# Editing a nanobody against a DUF4286 domain-containing protein

The target is a DUF4286 domain-containing protein: MIIYNVTIKVSPEINLDWLIWMKEIHIPGILDTGLFHDYRMSRLLEQDDTDGPTYTVQYYTDSYENYQTYLQEYAAKFRELSFDMWGDNFVAFRTVMQVV

The starting nanobody, numbered sequentially along its chain: QGQLVESGGGLVQPGGSLRLSCADAGDFSSTSILAWYRQAPGKERELVARIFSEVTTKYADFVKGRFTISRDNAKSTLYLQMNSLKPEDTAMYYCARLDFKNGFLSEPSYWGQGTRVTVSA

In silico complex, binder last:
């Protein structure tokens, strides 16, 4: 099992709109690629949230090849849309993990 | 065939103000992007401003703080407050709804008839 993990810090100003967009638009769009079969979204606790909250979204797939296909065919397009929507109001960090 | 109806255009002197309105016969979705476009004679239609939900807005560079987009979801109405109007703002103004398909922003499915704004001495 492969986990594509995205950690996102968002500014307080966009937080509510960004959550609506994530849950109703962005995450469903990523799942619609057919490359990931589930996700989990969480908020990081015990953080300094002065500059806004931090979230994780973990996308699950059984195939490293599906993750590679996502990178090749979709990842840049979704990042470009995210940047067009939110500009400098968020920072994202990406990791890929294998369940052991 | 969506029914987008723009109003509030007219003739105004340079430095003047107008408030454009756009009514939709259906409800605005909170997940739709609502936008104002304009088209001057002989030019392509260009984005003026867009709004997602209540607070997330984007303006074309030529706006330079002069215009404010807002929406009233209860009345299904989009607004454009235009201040400090200039002759180069003379155009047909259109509202549009942009929807997301599979997480990506689509081109507008509908256009209204538009409302004319003329800025001249």
């Amino acid at each position: 099992m492969i986990i594509y993990n995205v950690t996102i810090k968002v500014s307080p100003e966009i937080n509510l709109d960004w959550l609506i967009w994530m849950k109703e638009i962005h995450i469903p769009g990523i799942l619609d690629t057919g490359l990931f079969h589930d996700y989990r979204m969480s908020r990081l606790l015990e953080q300094d949230d002065t500059d806004g909250p931090t979230y994780t979204v973990q996308y699950y797939t059984d195939s490293y090849e599906n993750y590679q296909t996502y990178l090749q065919e979709y990842a840049a397009k979704f990042r470009e849309l995210s940047f067009d929507m939110w500009g400098d109001n968020f920072v994202a960090f990406r990791t890929v993990m294998q369940v052991v | 065939q969506g029914q987008l109806v723009e109003s509030g255009g007219g003739l105004v002197q340079p430095g003047g103000s107008l408030r454009l309105s756009c009514a939709d016969a259906g409800d605005f979705s909170s997940t739709s992007i609502l936008a104002w476009y304009r088209q001057a004679p002989g030019k392509e239609r260009e984005l003026v401003a867009r709004i997602f939900s209540e607070v997330t807005t984007k303006y074309a560079d030529f706006v330079k703080g002069r215009f404010t987009i807002s929406r009233d979801n209860a009345k299904s109405t989009l607004y454009l407050q235009m201040n400090s109007l200039k002759p180069e703002d003379t155009a047909m103004y259109y509202c549009a709804r942009l929807d997301f398909k599979n997480g990506f922003l689509s081109e507008p499915s509908y256009w209204g008839q538009g409302t004319r704004v003329t800025v001249s001495a």

All structures and effects on binding described here are computed predictions, not measurements.

Step 1. F104L changes a CDR3 phenylalanine that rests against the target's helical residues Lys77 and Phe78. If this edit is made, the binder is predicted to bind better, and the variant becomes the parent, the design on which further edits are made. Leu104 keeps both partners, and the binder's Phe100 gains the target's Trp21. The smaller side chain may let the loop settle more closely.

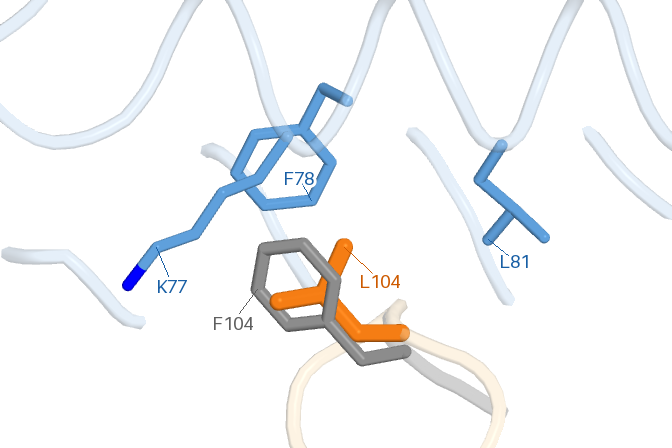
F104L beside target Lys77, Phe78 and Leu81, with the old side chain gray, the new one orange and the target's residues blue. Only one of the repeated predictions is pictured each time, with dashes for its possible hydrogen bonds; some don't hold up in repeat predictions, and the text doesn't count them.

Step 2. T56K replaces a CDR2 threonine that hydrogen-bonds to the target's Asp17 and lies against Trp86. The edit is predicted to leave a poorer binder than the parent and is dropped. Lys56 keeps Trp86 but forms no bond with Asp17, despite their opposite charges. A short hydroxyl side chain probably suits this spot better.

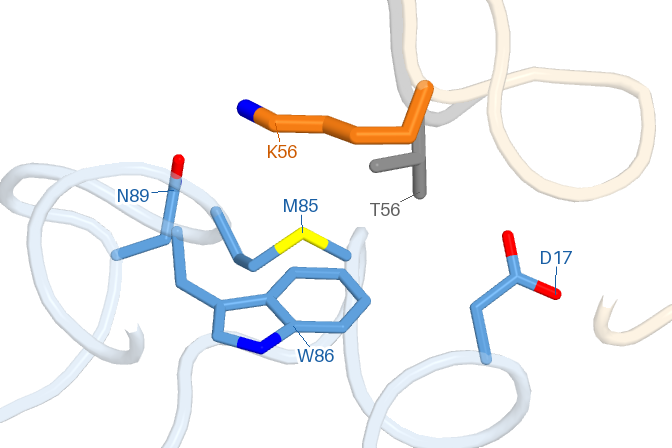
T56K with target Asp17, Met85, Trp86 and Asn89.

Step 3. F52N removes a CDR2 ring that contacts the target's Asp17, Trp21, Ile25, Met85 and Trp86. The modelled consequence is greatly weakened binding, so the parent stands. Asn52 hydrogen-bonds to Asp84 and touches Met85 but loses the other partners. New polar bonds apparently cannot replace a ring covering this largely hydrophobic patch.

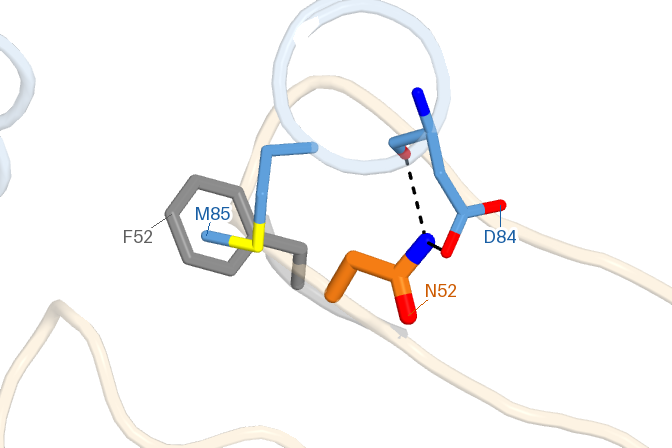
F52N with target Asp84 and Met85, the parent superimposed on the new pose.

Step 4. F52P puts proline in place of the same ring, which spans the target's Trp21 and Met85. Its computed effect on binding is strongly negative, and Phe52 stays. Pro52 reaches only the target's Asp84 and Met85, suggesting that a nonpolar side chain also needs breadth here.

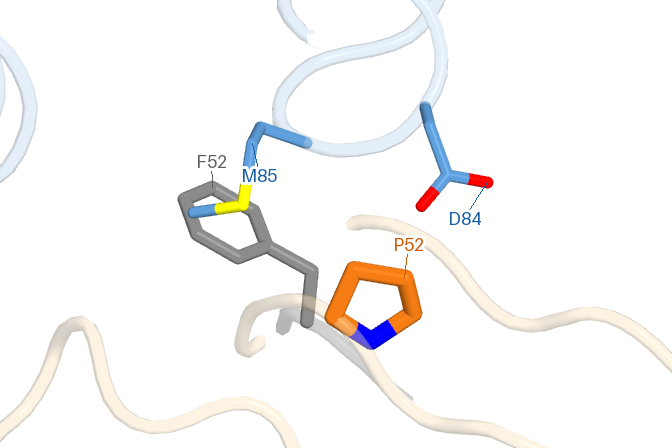
F52P with target Asp84 and Met85, the parent superimposed on the new pose.

Step 5. F52V+T56I+F100V alters that ring, the threonine bonded to the target's Asp17, and a CDR3 ring lying on the target's Trp21, Ile25, Leu81 and Met85. The binder ends up with far worse predicted binding, and none of the edits is kept. It docks differently, with Val52 on the target's Ile25 and Leu81, Ile56 on Ile25, Gly29 and Phe78, and Val100 on Ile20. Shrinking two rings may undo the original fit, though no single edit can be blamed.

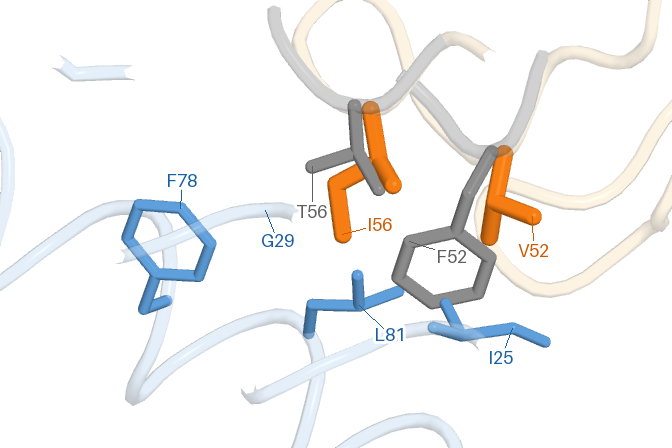
F52V+T56I with target Ile25, Gly29, Phe78 and Leu81, the parent superimposed on the new pose.

Step 6. G103A+L104H+L105M rewrites part of CDR3, where Gly103 grazes the target's Ile25, Gly29, Phe78 and Leu81, Leu104 rests on Lys77 and Phe78, and Leu105 brushes Leu81. With these edits in place, the binder is expected to hold the target more loosely, and the parent is retained. Ala103 takes over Lys77 and Phe78, His104 only skims Lys77, and Met105 meets Leu81 and Met85. The binder's Phe52 and Phe100 each lose a target tryptophan, so the edits together may unsettle both rings.

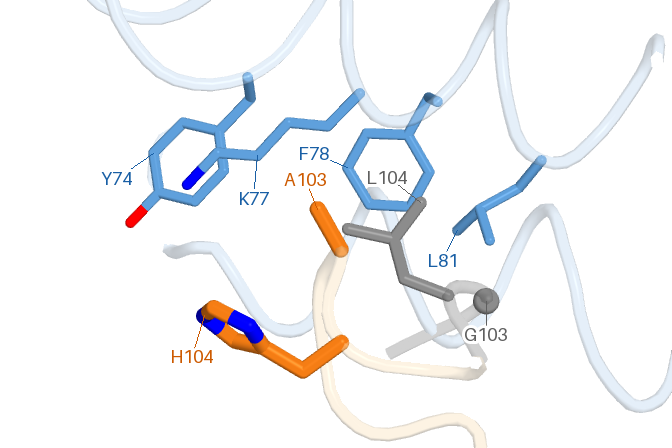
G103A+L104H with target Tyr74, Lys77, Phe78 and Leu81, the parent superimposed on the new pose.

Step 7. F100V alone replaces the CDR3 ring that touches the target's Trp21, Ile25, Leu81 and Met85. If it is made, the binder is predicted to bind worse, so Phe100 stays. Val100 holds only Ile25 and Leu81, and the binder's Leu104 loses the target's Phe78. Valine seems too short to span this nonpolar surface.

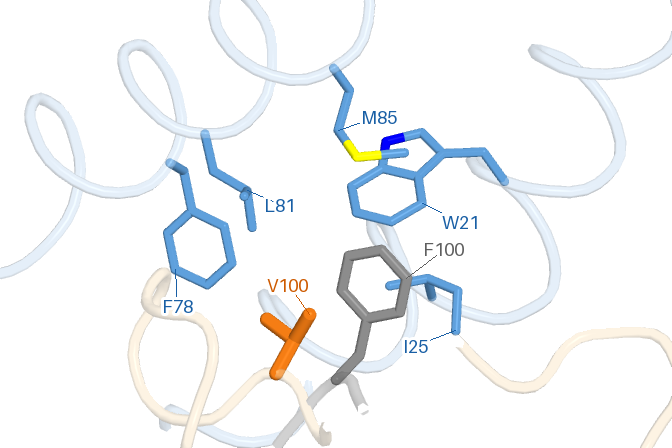
F100V with target Trp21, Ile25, Phe78, Leu81 and Met85.

Step 8. R50K+S53D+V55E changes CDR2, where Arg50 forms a salt bridge and a backbone hydrogen bond with the target's Asp84, Ser53 bonds to Asp17, and Val55 lightly touches Glu13 and Asp17. The set is predicted to leave a far poorer binder than the parent and is discarded. No reliable pose emerges. Repulsion between two added carboxylates and the acidic target residues is plausible, but R50K may also contribute.

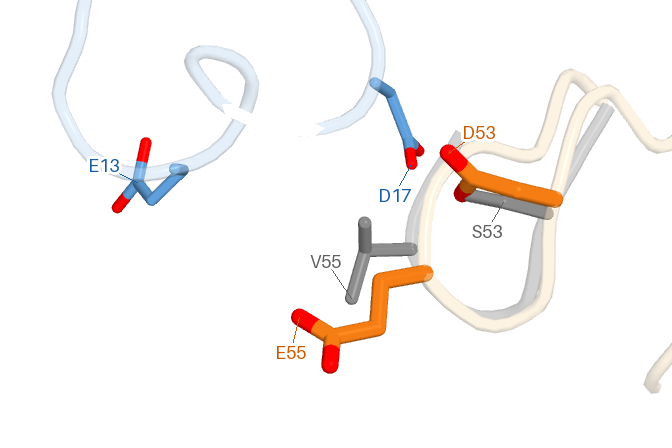
S53D+V55E with target Glu13 and Asp17, the variant superimposed on the parent's pose.

Step 9. L105F enlarges a CDR3 leucine that just reaches the target's Leu81. The computed consequence is much weaker binding, and leucine is kept. Phe105 finds no lasting partner, while the binder's Phe52 loses the target's Ile25 and Trp86. The harm may be indirect, as the contacts at 105 do not explain it.

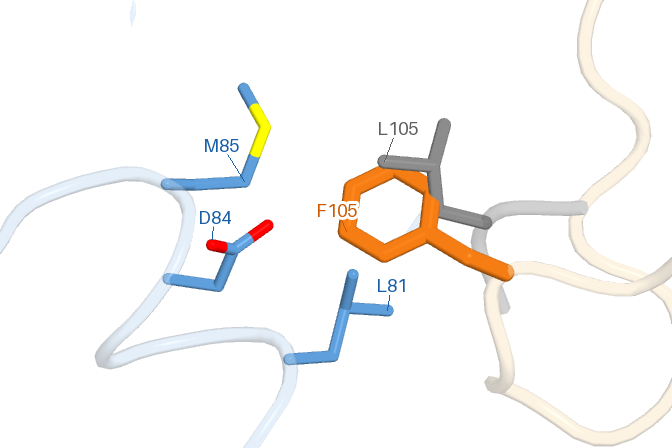
L105F with target Leu81, Asp84 and Met85.

Step 10. T56S+D99E+N102Q edits CDR2's Thr56, which contacts the target's Asp17 and Trp86, and two CDR3 residues: Asp99 has no consistent partner, and Asn102 grazes the target's Gly29, Asp32 and Phe78. The predicted effect on binding is positive, and all three enter the parent. Ser56 keeps Trp86 and moves its hydrogen bond to the target's Met85 backbone, Gln102 lies against Asp32, and Glu99 remains unengaged. The binder's Val55 also settles on the target's Ile14 and Asp17, although Arg50, Phe52 and Phe100 each give up a contact. A closer fit at the edges may explain the gain, which cannot be assigned to one edit.

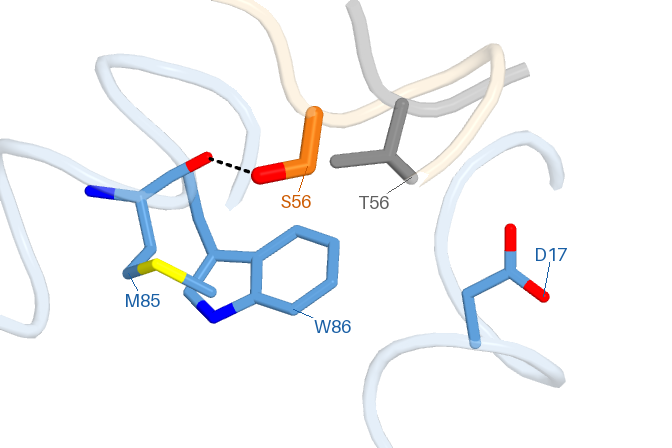
T56S with target Asp17, Met85 and Trp86.

Step 11. G103Y adds a ring where CDR3's glycine skims the target's Ile25, Gly29, Phe78 and Leu81. The binder ends up with far worse modelled binding, so glycine remains. Tyr103 contacts the target's Tyr74, Lys77 and Phe78, but the binder's Leu104 loses Phe78 and its Phe100 loses Met85. As may happen with alanine in step 6, a side chain here seems to compete with its neighbours.

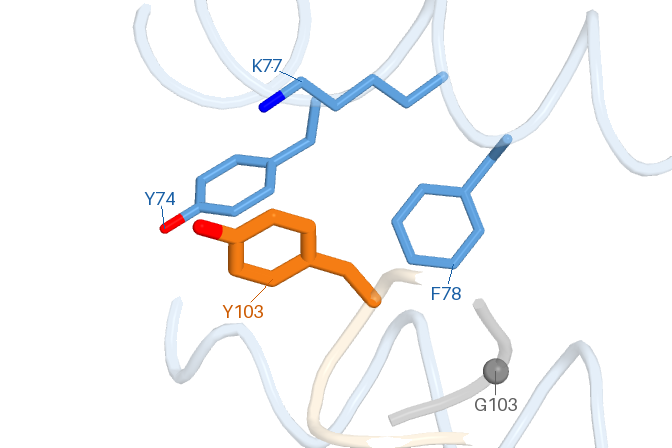
G103Y with target Tyr74, Lys77 and Phe78, the parent superimposed on the new pose.

Step 12. S53G removes a CDR2 side chain that touches and hydrogen-bonds to the target's Asp17. Once it is made, the binder is expected to bind about as before, and the parent keeps serine. Gly53 hardly reaches Asp17, but the backbones of the binder's Glu54 and Val55 now bond to it, which probably compensates.

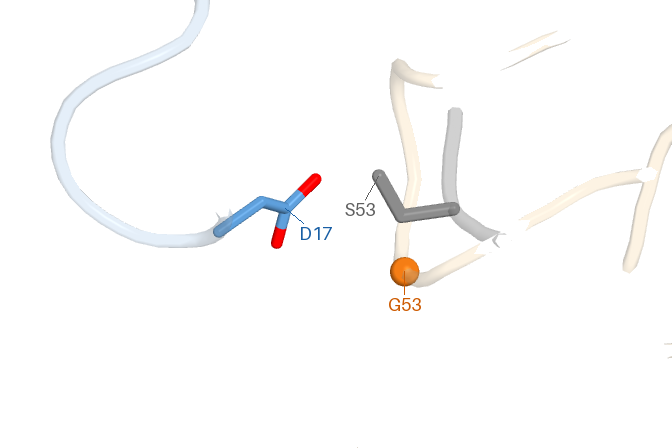
S53G with target Asp17.

Step 13. F52W enlarges the CDR2 ring, which now sits on the target's Trp21, Ile25, Met85 and Trp86. If this edit is made, the binder is predicted to bind better, and the variant becomes the parent. Trp52 keeps those partners and adds Asp17 and Ile20, while CDR1's Ser30 gains a hydrogen bond to the target's Glu24. The broader indole likely fills the hydrophobic patch more completely.

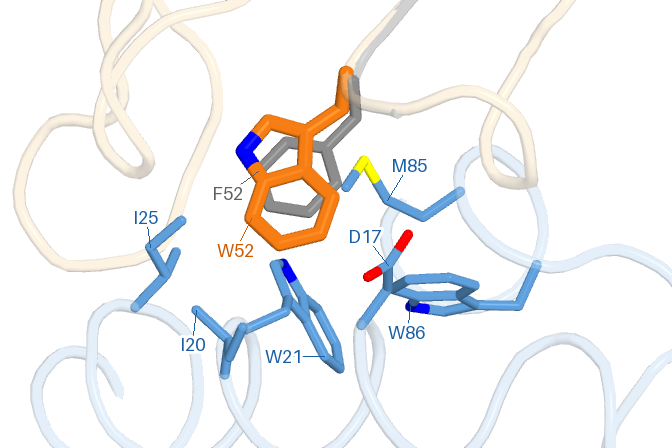
F52W with target Asp17, Ile20, Trp21, Ile25, Met85 and Trp86.

Step 14. S56L+L104F+L105D replaces the serine contacting the target's Met85 and Trp86, the leucine on Lys77 and Phe78, and the leucine brushing Leu81. The set is predicted to leave a much poorer binder than the parent and is dropped. The variant cannot be placed with confidence. Losing the hydroxyl, reversing step 1 and putting a charge near the target's Leu81 could each contribute.

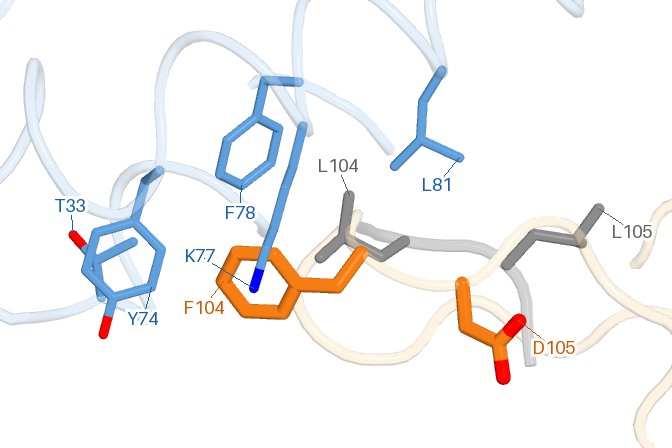
L104F+L105D with target Thr33, Tyr74, Lys77, Phe78 and Leu81.

Step 15. W52H+V55K+L105W changes the indole on the hydrophobic patch, the valine on the target's Ile14 and Asp17, and the leucine near Leu81. The modelled consequence is severely weakened binding, and the parent stands. There is no dependable pose from which to read contacts. A smaller, more polar residue at 52 and a ring at 105 echo steps 3 and 9, but their shares are unknown.

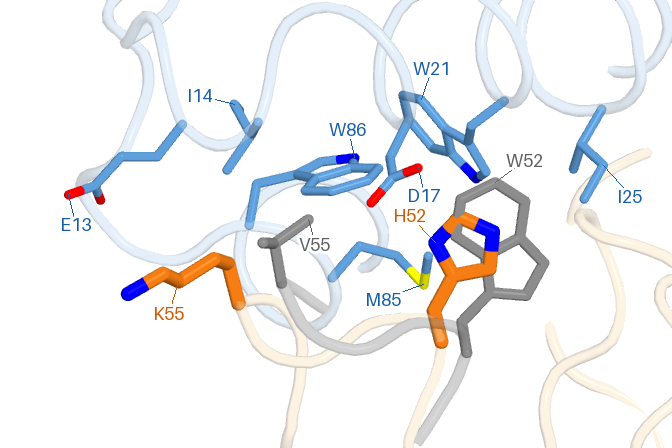
W52H+V55K with target Glu13, Ile14, Asp17, Trp21, Ile25, Met85 and Trp86.

Step 16. S56D+L104Y+L105N edits the serine bonded to the target's Met85 backbone and the two CDR3 leucines beside Lys77, Phe78 and Leu81. The computed effect on binding is strongly negative, and the edits are discarded. The pose is again uncertain. Aspartate cannot ordinarily donate a hydrogen bond as serine does, and the more polar CDR3 residues may suit their surroundings poorly, but these causes cannot be separated.

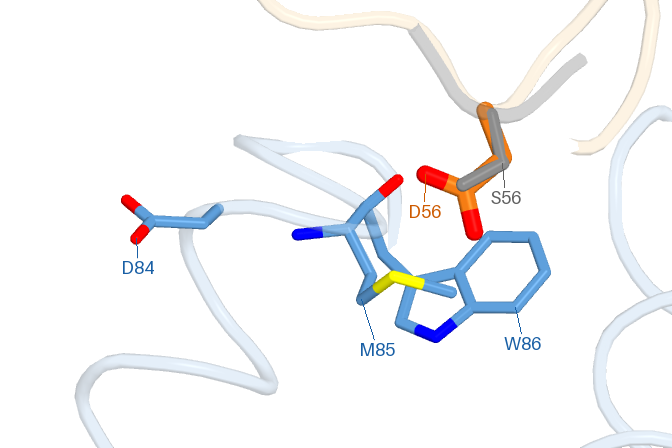
S56D with target Asp84, Met85 and Trp86, the variant superimposed on the parent's pose.

The best design comes from step 13 and carries F52W+T56S+D99E+N102Q+F104L. It is predicted to bind far better than the starting nanobody, with a confidently modelled interface.

Final sequence: QGQLVESGGGLVQPGGSLRLSCADAGDFSSTSILAWYRQAPGKERELVARIWSEVSTKYADFVKGRFTISRDNAKSTLYLQMNSLKPEDTAMYYCARLEFKQGLLSEPSYWGQGTRVTVSA

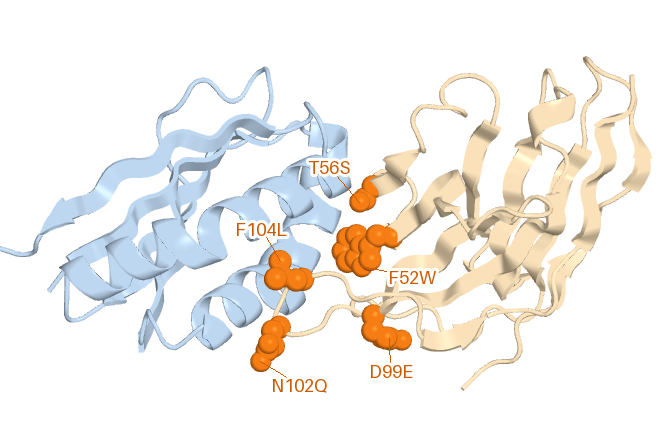
The final complex, with the target pale blue, the binder pale orange and the side chains that differ from the start as orange spheres.

The predictions favor a binder that covers the target's hydrophobic helical surface with two large aromatic residues. Tryptophan does best at binder position 52, over the target's Ile20, Trp21, Ile25, Met85 and Trp86, and phenylalanine outperforms valine at 100, over Ile25, Leu81 and Met85. Further along CDR3, they favor glycine at 103, leucine at 104 against the target's Lys77 and Phe78, and leucine at 105 despite its slight contact.

Around this core, the favored binder pairs Arg50 and Lys58 with the target's Asp84, Ser30 with Glu24, Val55 with Ile14, Ser56 with the Met85 backbone, and Gln102 with Asp32, though their individual contributions are not isolated. The target's Asp17 appears about equally well served by Ser53 or by the CDR2 backbone. The predictions argue against small residues at 52 or 100, lysine at 56 and aromatic rings at 103 to 105. On the evidence of combined edits only, they also caution against adding acidic residues to CDR2.